Engineer: The target is a DUF6881 domain-containing protein from Komagataeibacter, possibly one domain of a longer chain. The binder is a nanobody of 118 residues. Numbering runs sequentially along each chain, not by an antibody scheme.

Target sequence: MFYLKCLWKHDFGSEQPNVIYCEFDGERTELRKIELYENGQYGVATGTVSTGDTHLADIAVPPLEAINQDPEFEAREITAAEFEGIWQACQP

Starting nanobody sequence: QVKLEESGGGLVQAGGSLRLSCAASGRISNIYSMGWFRQTPGKERELVAAIYLRDGRTHYADSVKGRFTISRDNAKSTVYLQMNSLKPEDTAVYYCAARDRSYGQYYWGPGTQVTVSS

Modelled complex:
Amino acid sequence: MFYLKCLWKHDFGSEQPNVIYCEFDGERTELRKIELYENGQYGVATGTVSTGDTHLADIAVPPLEAINQDPEFEAREITAAEFEGIWQACQP
Amino acid sequence: QVKLEESGGGLVQAGGSLRLSCAASGRISNIYSMGWFRQTPGKERELVAAIYLRDGRTHYADSVKGRFTISRDNAKSTVYLQMNSLKPEDTAVYYCAARDRSYGQYYWGPGTQVTVSS
């Protein structure tokens, strides 16, 4: 399992998420996703759950280098523990 | 899956007009921007026009400003490129593009040929 955190630098305010966390497999298929909004709202997605507007993408997660070439996005690899901490905080 | 379907290309004389359409279908809820690129043989694709689907802000390449207009119909998940005062230099394959908020990745249409004769 692999994990990333991605910042999305935009000027849409709370209408679009500004932090994305993703868990993905060796084929780079998204398995779990969290989208955080600057107003404290969030959405989550799995293969069977989607809340708000949050959905798993149907294309593979790009390499971090490719994501980071776009100045609108800033991504880094994170640990399973960091991802799981945020994931649990987003559960009821 | 996001699918883009383009229409409206063809042959037109210089000074004429064409209108391109691009309909998006599939799982499009995360698409935040759509637009048009064009490509001539031996060159990289270049951005022509883009529109943010939420607020309608637009961007145009300098070479098309004042001649081309991008617009949207969110209810039909469709964007249009109105191309006026066409020049032979506008001859290219025009590609519809959509950007997914998941890392800014592009989905591409198959392209439509626009040929402007002198």
């Amino acid at each position: 399992m692999f994990y990333l955190k991605c910042l999305w630098k935009h000027d849409f305010g709370s209408e679009q998420p500004n932090v994305i966390y993703c868990e993905f497999d060796g084929e780079r298929t998204e398995l779990r996703k969290i989208e955080l909004y600057e107003n404290g709202q969030y959405g989550v997605a799995t293969g069977t759950v989607s809340t708000g507007d949050t959905h798993l993408a149907d294309i593979a997660v790009p390499p971090l280098e490719a994501i980071n070439q776009d100045p609108e996005f800033e991504a880094r690899e994170i640990t399973a523990a960091e991802f799981e901490g945020i994931w649990q905080a987003c559960q009821p | 899956q996001v699918k883009l379907e383009e229409s409206g290309g063809g042959l037109v004389q210089a000074g004429g007009s064409l209108r391109l359409s691009c309909a998006a279908s599939g799982r499009i809820s995360n698409i935040y921007s759509m637009g048009w690129f064009r490509q001539t043989p031996g060159k990289e694709r270049e951005l022509v026009a883009a529109i943010y689907l939420r607020d309608g802000r637009t961007h145009y390449a300098d070479s098309v400003k004042g001649r081309f207009t991008i617009s949207r119909d969110n209810a039909k998940s469709t964007v249009y490129l109105q191309m006026n005062s066409l020049k032979p230099e506008d001859t290219a394959v025009y590609y519809c593009a959509a950007r997914d908020r998941s890392y800014g990745q592009y989905y591409w249409g198959p392209g439509t040929q626009v040929t402007v004769s002198s």

What does the site look like, and how does the starting design sit on it?

Analyst: Every structure and every binding outcome we discuss is calculated; none is measured. The site mixes greasy and charged surface. Target Trp8 and Phe12 form an aromatic area, with Asp11, Glu15, Gln16 and Pro17 close by in loops. Lys33 and Glu35 sit on strands, Asp70 and Glu72 add negative charge, and Val61, Pro62 and Ile67 belong to a hydrophobic patch.

In the starting model, CDR3 does most of the work. Binder Arg101 packs on Trp8 and Pro17, forms a salt bridge with Glu35, and hydrogen-bonds to Gln16 and the backbone of Asp53. Binder Tyr103 fills the hydrophobic patch and hydrogen-bonds to Glu30. CDR1 and CDR2 cover the aromatic area and its acidic neighbours.

Engineer: I'm tempted to drop Arg57His + Arg99Tyr + Tyr103Gly from the panel, one substitution in CDR2 and two in CDR3. Would that mean missing a better binder?

Analyst: No, drop it; binding is predicted to decline sharply, and the starting design remains the running best. There, Arg57 pairs with Asp11, Arg99 pairs with Asp70 and Glu72, and Tyr103 packs on Leu4, Cys6, Val61, Pro62 and Ile67. The variant has no reliable modelled placement, so its new contacts can't be read. A likely factor is that glycine has no side chain to fill the patch under Tyr103, but the three substitutions aren't separated.

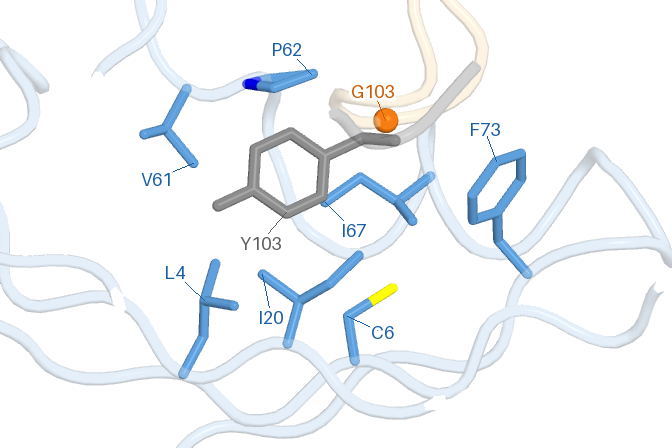
Close-up of Tyr103Gly, laid onto the earlier design's pose, with the old side chain gray, the new one orange, and target residues including Val61, Pro62 and Ile67 blue. Dashes in these pictures mark polar contacts in a single prediction; a bond that most other predictions lack is treated as absent in the text.

Engineer: Can you please tell me, is the Arg27Leu + Ser102Arg + Tyr103Gln + Tyr107Ser variant better, worse, or the same as the running best for binding the target? Position 27 is in CDR1, the others in CDR3.

Analyst: Much worse, by prediction, so nothing is carried forward. In the running best, Arg27 only brushes His55 and Leu56, Ser102 hydrogen-bonds to Lys33, and Tyr107 hydrogen-bonds to Asp58 while packing on Ile59. Tyr103 holds the hydrophobic patch. The model can't settle where the variant sits. One plausible problem is Arg102, which would bring a positive charge towards the target's own Lys33.

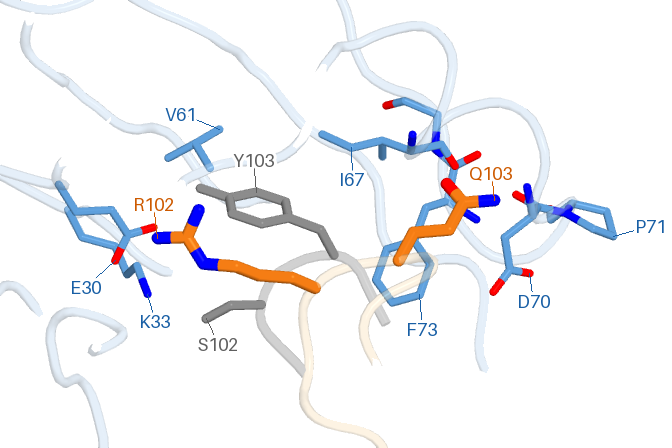
Close-up of Tyr103Gln and Ser102Arg, laid onto the earlier design's pose, with target residues including Glu30, Lys33, Val61 and Ile67.

Engineer: What's the likely effect of Asn30Ser + Tyr32Arg + Asp55Asn, two CDR1 substitutions and one in CDR2?

Analyst: Likely a large loss in binding, leaving the running best as it is. Tyr32 packs on Trp8 before the change, whereas Asn30 and Asp55 make only light contact, with Asp53 and His55 and with Phe12 respectively. No dependable contacts are modelled afterwards. The inference is that position 32 matters most here, since arginine lacks the aromatic ring that tyrosine offers Trp8. The grouping leaves that unproven.

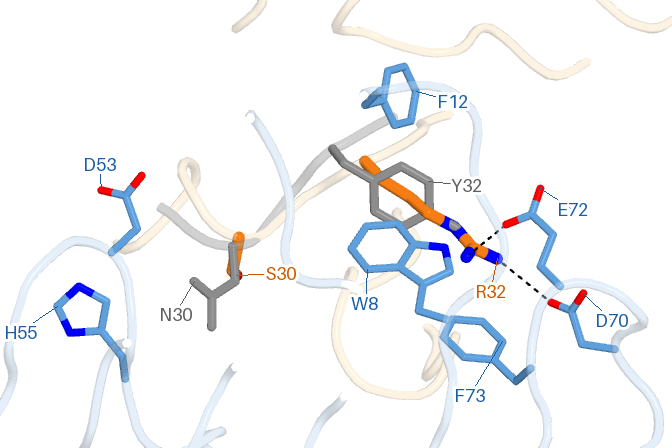
Close-up of Tyr32Arg and Asn30Ser, with target residues including Trp8, Phe12, Asp70 and Glu72.

Engineer: Would you kindly tell me whether the Tyr32Val + Arg54Tyr + Arg101Asn variant is a gain or a loss for binding, in your view? That is one substitution in each CDR.

Analyst: Seemingly a loss, a plain one in the predictions, and the running best stands. This time the contacts are readable. Val32 still packs on Trp8. Tyr54 gives up Arg54's salt bridge with Glu15 but keeps packing there and adds Phe12. Asn101 retains Trp8 and the hydrogen bond to Gln16, yet loses Pro17, the salt bridge with Glu35 and the hydrogen bond to the backbone of Asp53. Elsewhere, Tyr103 gains packing on Ile20. The probable cost is at 101, where asparagine is shorter and uncharged.

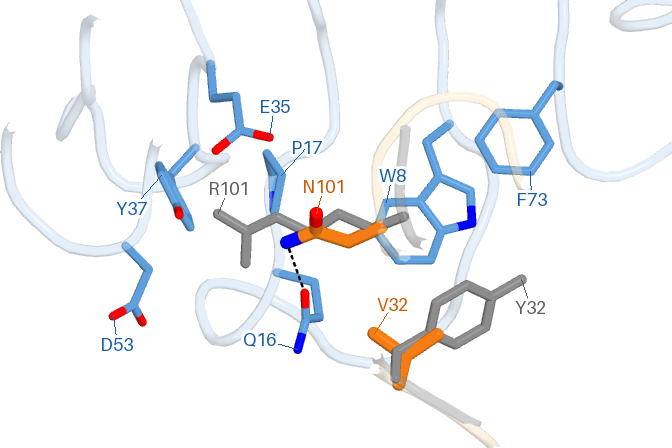
Close-up of Arg101Asn and Tyr32Val, with target residues including Trp8, Gln16, Pro17, Glu35 and Asp53.

Engineer: Does Arg27Tyr + Tyr107Phe, in CDR1 and CDR3, strengthen or weaken the complex with the target?

Analyst: Does neither, according to the predictions; the two designs come out about even, and the substitutions aren't kept. Tyr27 touches His55 as lightly as Arg27 does. Phe107 loses the hydrogen bond to Asp58 but still packs on Ile59. There are small additions too: Gln1 packs on Ile59, and Tyr32 reaches Phe12. A fair inference is that the aromatic ring at 107 matters more than its hydroxyl, though the additions may mask a small cost.

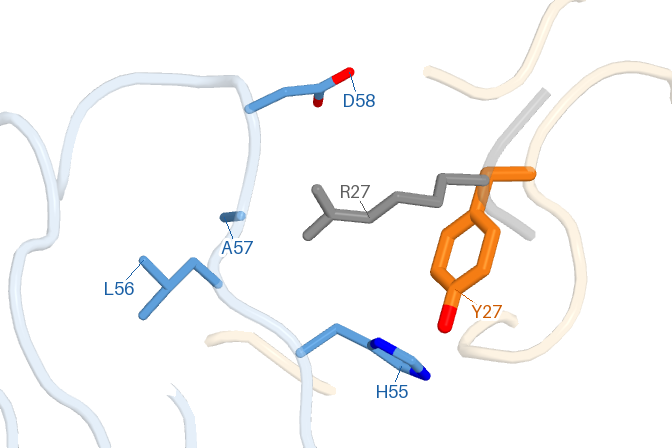
Close-up of Arg27Tyr, with target residues His55, Leu56, Ala57 and Asp58.

Engineer: I'm tempted to drop Ser29His + Arg101Leu + Tyr103Arg + Tyr107Arg from the panel, one CDR1 substitution and three in CDR3. Would that mean missing a better binder?

Analyst: No, drop it; a steep decline in binding is predicted, and the running best is unchanged. The variant replaces Ser29, which hydrogen-bonds to His55, along with Arg101, Tyr103 and Tyr107 and all their contacts. Its own pose is too uncertain to interpret. Arg103 is a likely liability, because it would put a charge against a hydrophobic patch, but with four substitutions the blame can't be divided.

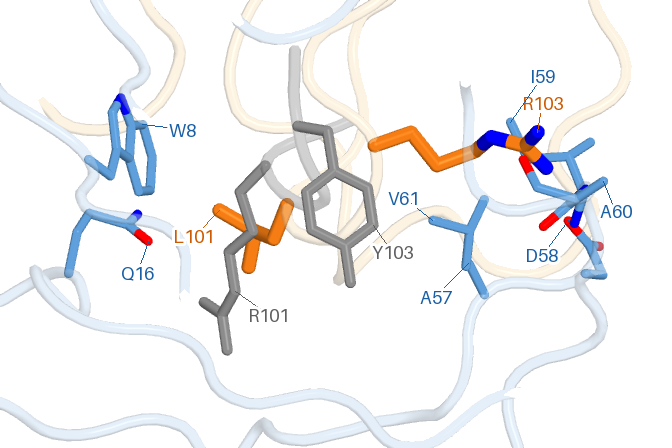
Close-up of Tyr103Arg and Arg101Leu, laid onto the earlier design's pose, with target residues including Trp8, Gln16, Ile59 and Val61.

Engineer: Can you please tell me, is the Arg54Gly + Arg101Met + Ser102Lys + Gly104Glu variant better, worse, or the same as the running best for binding the target? Position 54 is in CDR2, the rest in CDR3.

Analyst: Far worse, as predicted, and it is set aside. Arg54 loses its place beside Glu15, where it both packs and forms a salt bridge. Arg101 loses its whole network, and Ser102 its hydrogen bond to Lys33. Gly104 makes only slight contact with Phe73 to begin with. The variant yields no firm contacts. Met101 has no charge to offer Glu35, which probably contributes, though the other three substitutions may too.

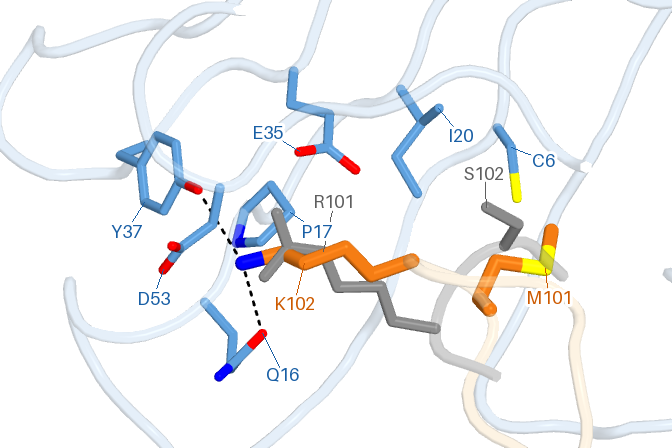
Close-up of Arg101Met and Ser102Lys, with target residues including Gln16, Pro17, Glu35 and Asp53.

Engineer: What's the likely effect of Ser33Ile + Arg54Tyr + Arg99Lys, one substitution per CDR?

Analyst: Likely a gain in binding, and a plain one, so all three substitutions enter the running best. Ile33 touches the target no more than Ser33 does. Lys99 keeps the salt bridges with Asp70 and Glu72. Tyr54 trades the salt bridge with Glu15 for packing on Phe12 and Gln16 plus a hydrogen bond to Gln16. Asn30 now hydrogen-bonds to the backbone of Asp53, and Tyr32 packs on Glu72. One blemish is binder Asp55 lying close to target Asp11, both negative. The gain may come from Tyr54's ring suiting Phe12, but the three substitutions arrive together.

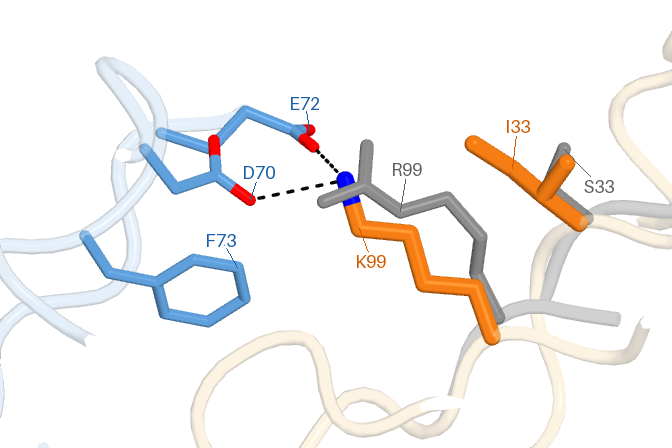
Close-up of Arg99Lys and Ser33Ile, with target residues Asp70, Glu72 and Phe73.

Engineer: Would you kindly tell me whether the Ser29Gly + Tyr32Arg + Tyr54Trp + Arg57Glu variant is a gain or a loss for binding, in your view? Two substitutions are in CDR1 and two in CDR2.

Analyst: Seemingly a loss, and a large one on prediction, so the running best holds. In it, Tyr32 packs on Trp8 and Glu72 and hydrogen-bonds to Glu72, Tyr54 works against Phe12 and Gln16, and Arg57 pairs with Asp11. Ser29 barely reaches His55. The variant can't be placed with any certainty. Glu57 is a reasonable suspect, since it swaps an attraction to Asp11 for a repulsion.

Engineer: Does Tyr32Arg + Tyr52Ser + Tyr106Phe, one substitution per CDR, strengthen or weaken the complex with the target?

Analyst: Weakens it considerably, the predictions say, and none of the three is adopted. Arg32 does find partners: it packs on Trp8 and Phe73 and forms salt bridges with Asp70 and Glu72. But Lys99 loses its salt bridge with Glu72, and Arg57 loses the one with Asp11. Ser52 no longer reaches Phe12, where Tyr52 packs. Phe106 brushes Ile59 just as Tyr106 does. Arg32 probably competes with Lys99 for the same acidic group, so its new pairs add less than they seem to.

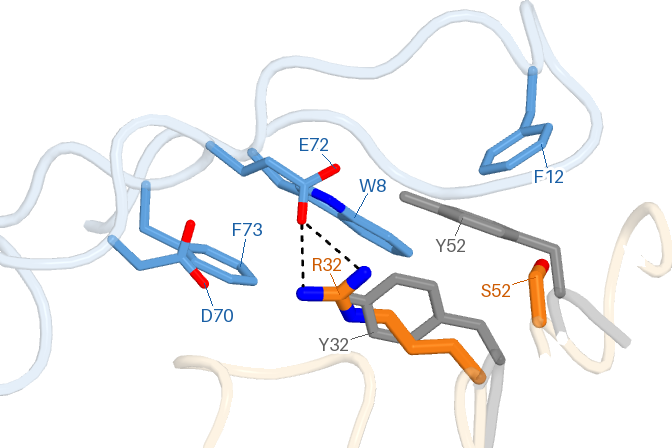
Close-up of Tyr32Arg and Tyr52Ser, with target residues including Trp8, Phe12, Asp70 and Glu72.

Engineer: I'm tempted to drop Asp100Ser + Ser102Asp, both in CDR3, from the panel. Would that mean missing a better binder?

Analyst: Yes, keep it; binding is predicted to be plainly better, and both substitutions join the running best. Ser102 has a hydrogen bond to Lys33, and Asp102 replaces it with a salt bridge to Lys33 and packing on Ala57. Glu35 is near enough to be an unfavourable like charge. Ser100 only grazes Phe73, where Asp100 has no steady contact. Gln1 stops packing on Asp58, and Asn30 loses its hydrogen bond to the backbone of Asp53. The likeliest reason for the gain is the opposite charge facing Lys33.

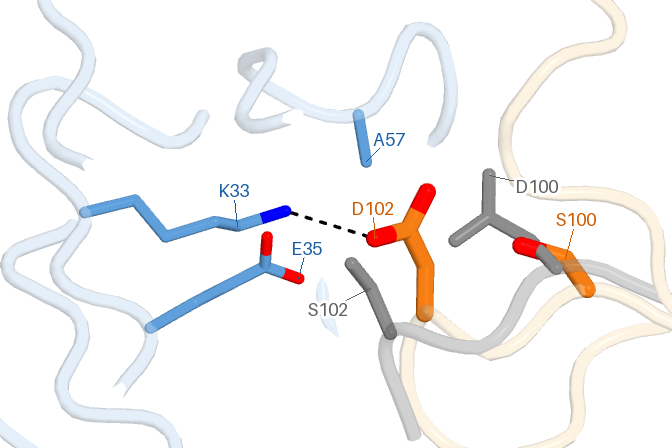
Close-up of Ser102Asp and Asp100Ser, with target residues Lys33, Glu35 and Ala57.

Engineer: Can you please tell me, is the Asp55Tyr + Gly104Ser + Tyr107Lys variant better, worse, or the same as the running best for binding the target? Position 55 is in CDR2, the others in CDR3.

Analyst: Worse, by a plain margin in the predictions, so the running best carries on unaltered. On paper there are gains: Tyr55 packs on Phe12, Ser104 hydrogen-bonds to Asp70, and Lys107 forms a salt bridge with Asp58. Against that, Tyr107's hydrogen bond to Asp58 and packing on Asp58 and Ile59 are gone, and Tyr32 lets go of Glu72. The loss of the aromatic side chain at 107 may outweigh the new charge pair, but the contacts don't settle it.

Engineer: What's the likely effect of Asn30Thr + Tyr32Arg + Tyr103His, two substitutions in CDR1 and one in CDR3?

Analyst: Likely a large loss in binding, with no change to the running best. His103 keeps the hydrogen bond to Glu30 and packs on Pro62 and Ile67, but gives up Leu4, Cys6, Ile20 and Val61. Arg32 again pairs with Asp70 and Glu72 while Lys99 loses Glu72. Tyr52 also leaves Phe12, and Arg57 leaves Asp11. Thr30 has no steady contact. Histidine's smaller, more polar ring probably fills the hydrophobic patch less well, although Arg32 may share the cost.

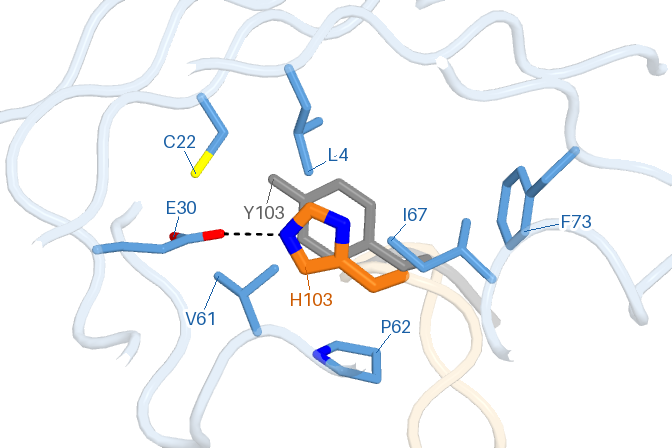
Close-up of Tyr103His, with target residues including Leu4, Glu30, Val61, Pro62 and Ile67.

Engineer: Would you kindly tell me whether the Arg27Asn + Lys99His + Asp102Leu + Tyr103Ser variant is a gain or a loss for binding, in your view? One substitution is in CDR1, three are in CDR3.

Analyst: Seemingly a loss, predicted to be severe, and the running best keeps its place. What is put at risk is Arg27's packing on His55, Lys99's salt bridges with Asp70 and Glu72, Asp102's with Lys33, and Tyr103's hold on the hydrophobic patch. The model offers no trustworthy replacement contacts. Leu102 can't pair with Lys33 as aspartate does, which is one probable cost among several.

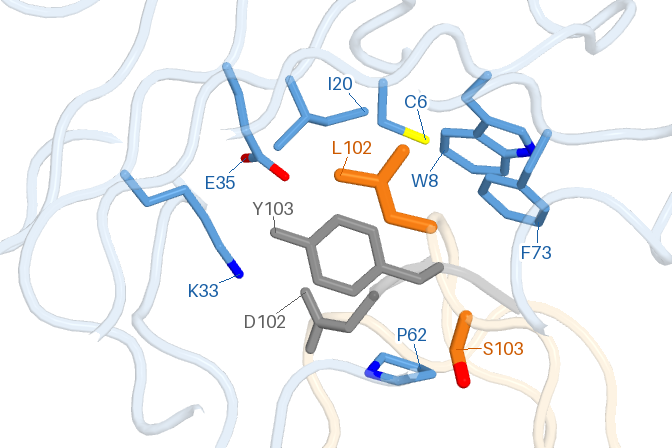
Close-up of Tyr103Ser and Asp102Leu, laid onto the earlier design's pose, with target residues including Cys6, Lys33, Glu35 and Pro62.

Engineer: Does Tyr32Leu + Tyr54Ser + Asp102Asn + Tyr107Asn, spread over all three CDRs, strengthen or weaken the complex with the target?

Analyst: Weakens it, and by a wide margin in the predictions; the running best is retained. Leu32 still packs on Trp8 and Phe12 and adds Gln16, but the hydrogen bond to Glu72 goes. Ser54 scarcely meets Phe12 and Glu15, Asn102 loses the salt bridge with Lys33, and Asn107 has no steady contact. Tyr103 also loses its hydrogen bond to Glu30. Smaller or uncharged side chains seem to leave several gaps at once, with no single culprit.

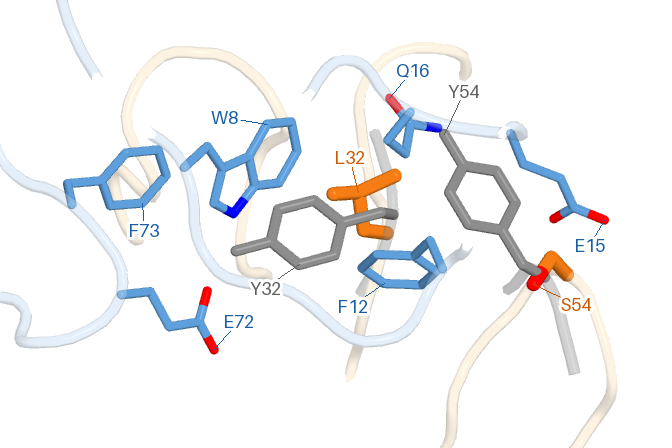
Close-up of Tyr32Leu and Tyr54Ser, with target residues including Trp8, Phe12, Gln16 and Glu72.

Engineer: I'm tempted to drop Arg27Leu + Arg101Leu, in CDR1 and CDR3, from the panel. Would that mean missing a better binder?

Analyst: No, drop it; the predicted binding falls steeply, and neither leucine is taken up. Arg27 packs on His55 in the running best, while Arg101 spans Trp8, Pro17, Gln16, Glu35 and the backbone of Asp53. The variant's pose is unresolved. Leu101 can neither pair with Glu35 nor hydrogen-bond through its side chain, so it is the more likely cause, but Leu27 isn't cleared.

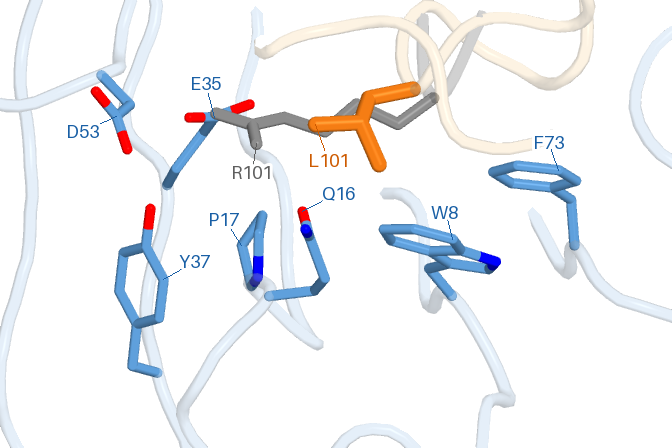
Close-up of Arg101Leu, with target residues including Trp8, Gln16, Pro17, Glu35 and Asp53.

Engineer: Can you please tell me, is the Tyr52Asp + Tyr54Val + Gly104Pro variant better, worse, or the same as the running best for binding the target? Two substitutions are in CDR2 and one is in CDR3.

Analyst: Much worse, on the predictions, and the running best is untouched. Tyr52 and Tyr54 both pack on Phe12 beforehand, and Tyr54 also hydrogen-bonds to Gln16. Gly104 makes slight contact with Asp70 and Phe73. Nothing certain can be read from the variant's model. Asp52 would set a charge where an aromatic ring meets Phe12, a plausible cost, but Val54 and Pro104 could matter as much.

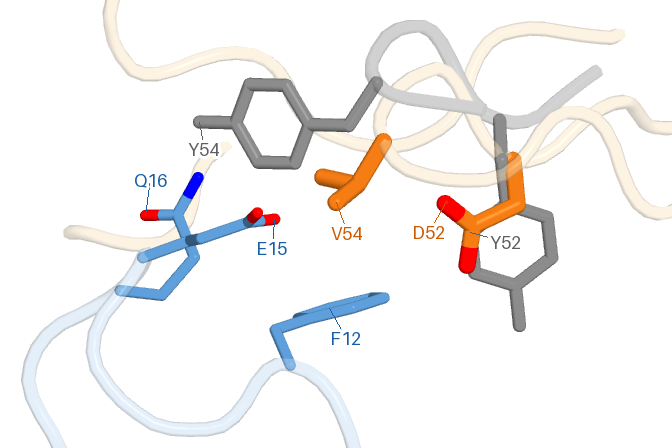
Close-up of Tyr54Val and Tyr52Asp, with target residues Phe12, Glu15 and Gln16.

Engineer: What's the likely effect of Asn30Ile + Ile31Val + Asp55Asn + Gly104Arg, two CDR1 substitutions with one each in CDR2 and CDR3?

Analyst: Likely a gain in binding, a plain one, and all four substitutions pass into the running best. Arg104 hydrogen-bonds to the backbone of Ala66 and packs on Asp70 and Phe73, where Gly104 barely makes contact. Asn55 hydrogen-bonds to Asp11 and packs on Phe12. Ile30 and Val31 add little. Ser29 and Tyr54 gain contacts, while Tyr32 loses Glu72. Arg104 probably helps by bringing reach and positive charge to a spot beside Asp70, though Asn55 may deserve part of the credit.

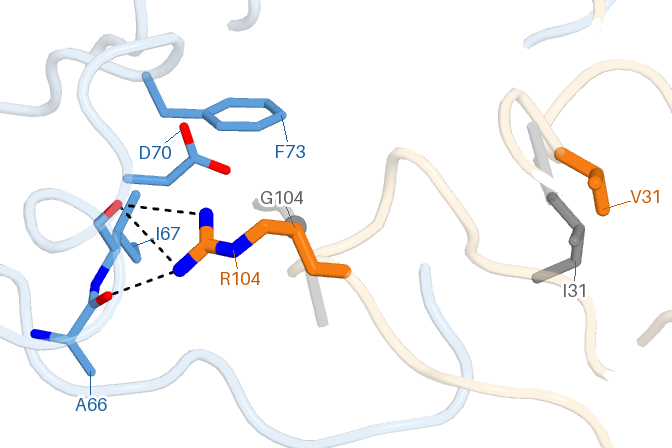
Close-up of Gly104Arg and Ile31Val, with target residues Ala66, Ile67, Asp70 and Phe73.

Engineer: Would you kindly tell me whether the Arg27Asn + Tyr32Ile + Arg104Leu variant is a gain or a loss for binding, in your view? Two substitutions are in CDR1, one in CDR3.

Analyst: Seemingly a loss, and a large one by prediction, so the running best stays. Yet the modelled contacts change little. Asn27 keeps both the hydrogen bond and the packing at His55, Ile32 still packs on Trp8 and Phe12, and Leu104 still packs on Asp70 and Phe73. Only the hydrogen bond from 104 to the backbone of Ala66 disappears. Losing arginine's charge and polarity there may hurt, but that doesn't account for the size of the drop.

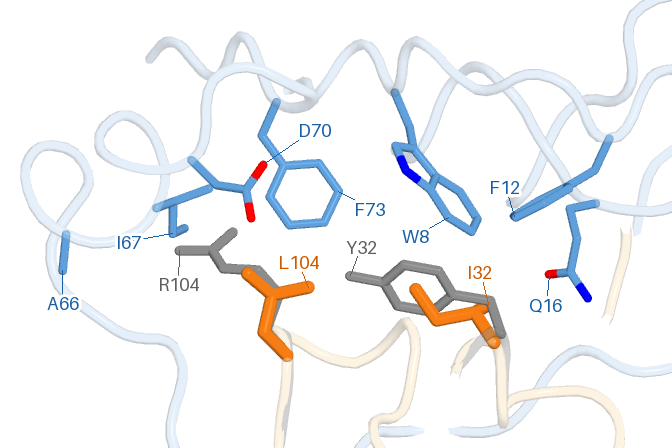
Close-up of Arg104Leu and Tyr32Ile, with target residues including Trp8, Phe12, Ala66, Asp70 and Phe73.

Engineer: Which design is the overall best, then?

Analyst: The one carrying Asn30Ile + Ile31Val + Ser33Ile + Arg54Tyr + Asp55Asn + Arg99Lys + Asp100Ser + Ser102Asp + Gly104Arg. It is predicted to bind far better than the start, with a confidently modelled interface.

Final nanobody sequence: QVKLEESGGGLVQAGGSLRLSCAASGRISIVYIMGWFRQTPGKERELVAAIYLYNGRTHYADSVKGRFTISRDNAKSTVYLQMNSLKPEDTAVYYCAAKSRDYRQYYWGPGTQVTVSS

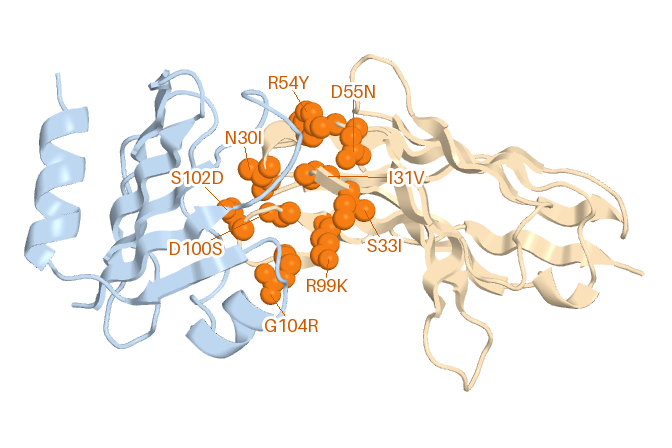
The whole final complex, with the target pale blue, the binder pale orange, and the side chains that differ from the start shown as orange spheres.

Engineer: What does this target want from a binder?

Analyst: The predictions favor a CDR3 built around Arg101 and Tyr103. Position 101 wants arginine's length, charge and hydrogen bonding; asparagine, methionine and leucine appear only in losing variants. Position 103 wants a large aromatic side chain that can also hydrogen-bond to Glu30; glycine, glutamine, arginine, histidine and serine all sit in variants with large losses. Beside them, 102 favors aspartate facing Lys33, and not a positive charge. Position 104 favors arginine, and 107 an aromatic ring, since phenylalanine belongs to a variant that breaks even.

Around Phe12 and Trp8, tyrosines at 32, 52 and 54 look best. Arginine at 32 recurs in variants with large losses even when it finds acidic partners. At 55, asparagine suits Asp11 better than a negative charge should, though it also occurs in one losing variant. A positive residue at 57 can pair with Asp11, and one at 99 with Asp70 and Glu72, but neither pair is among the final design's confident contacts.

So avoid small or charged replacements in the hydrophobic patch, positive charge near Lys33, and negative charge near Asp11. Most substitutions are tested in groups, so these are leanings, not proofs for single positions.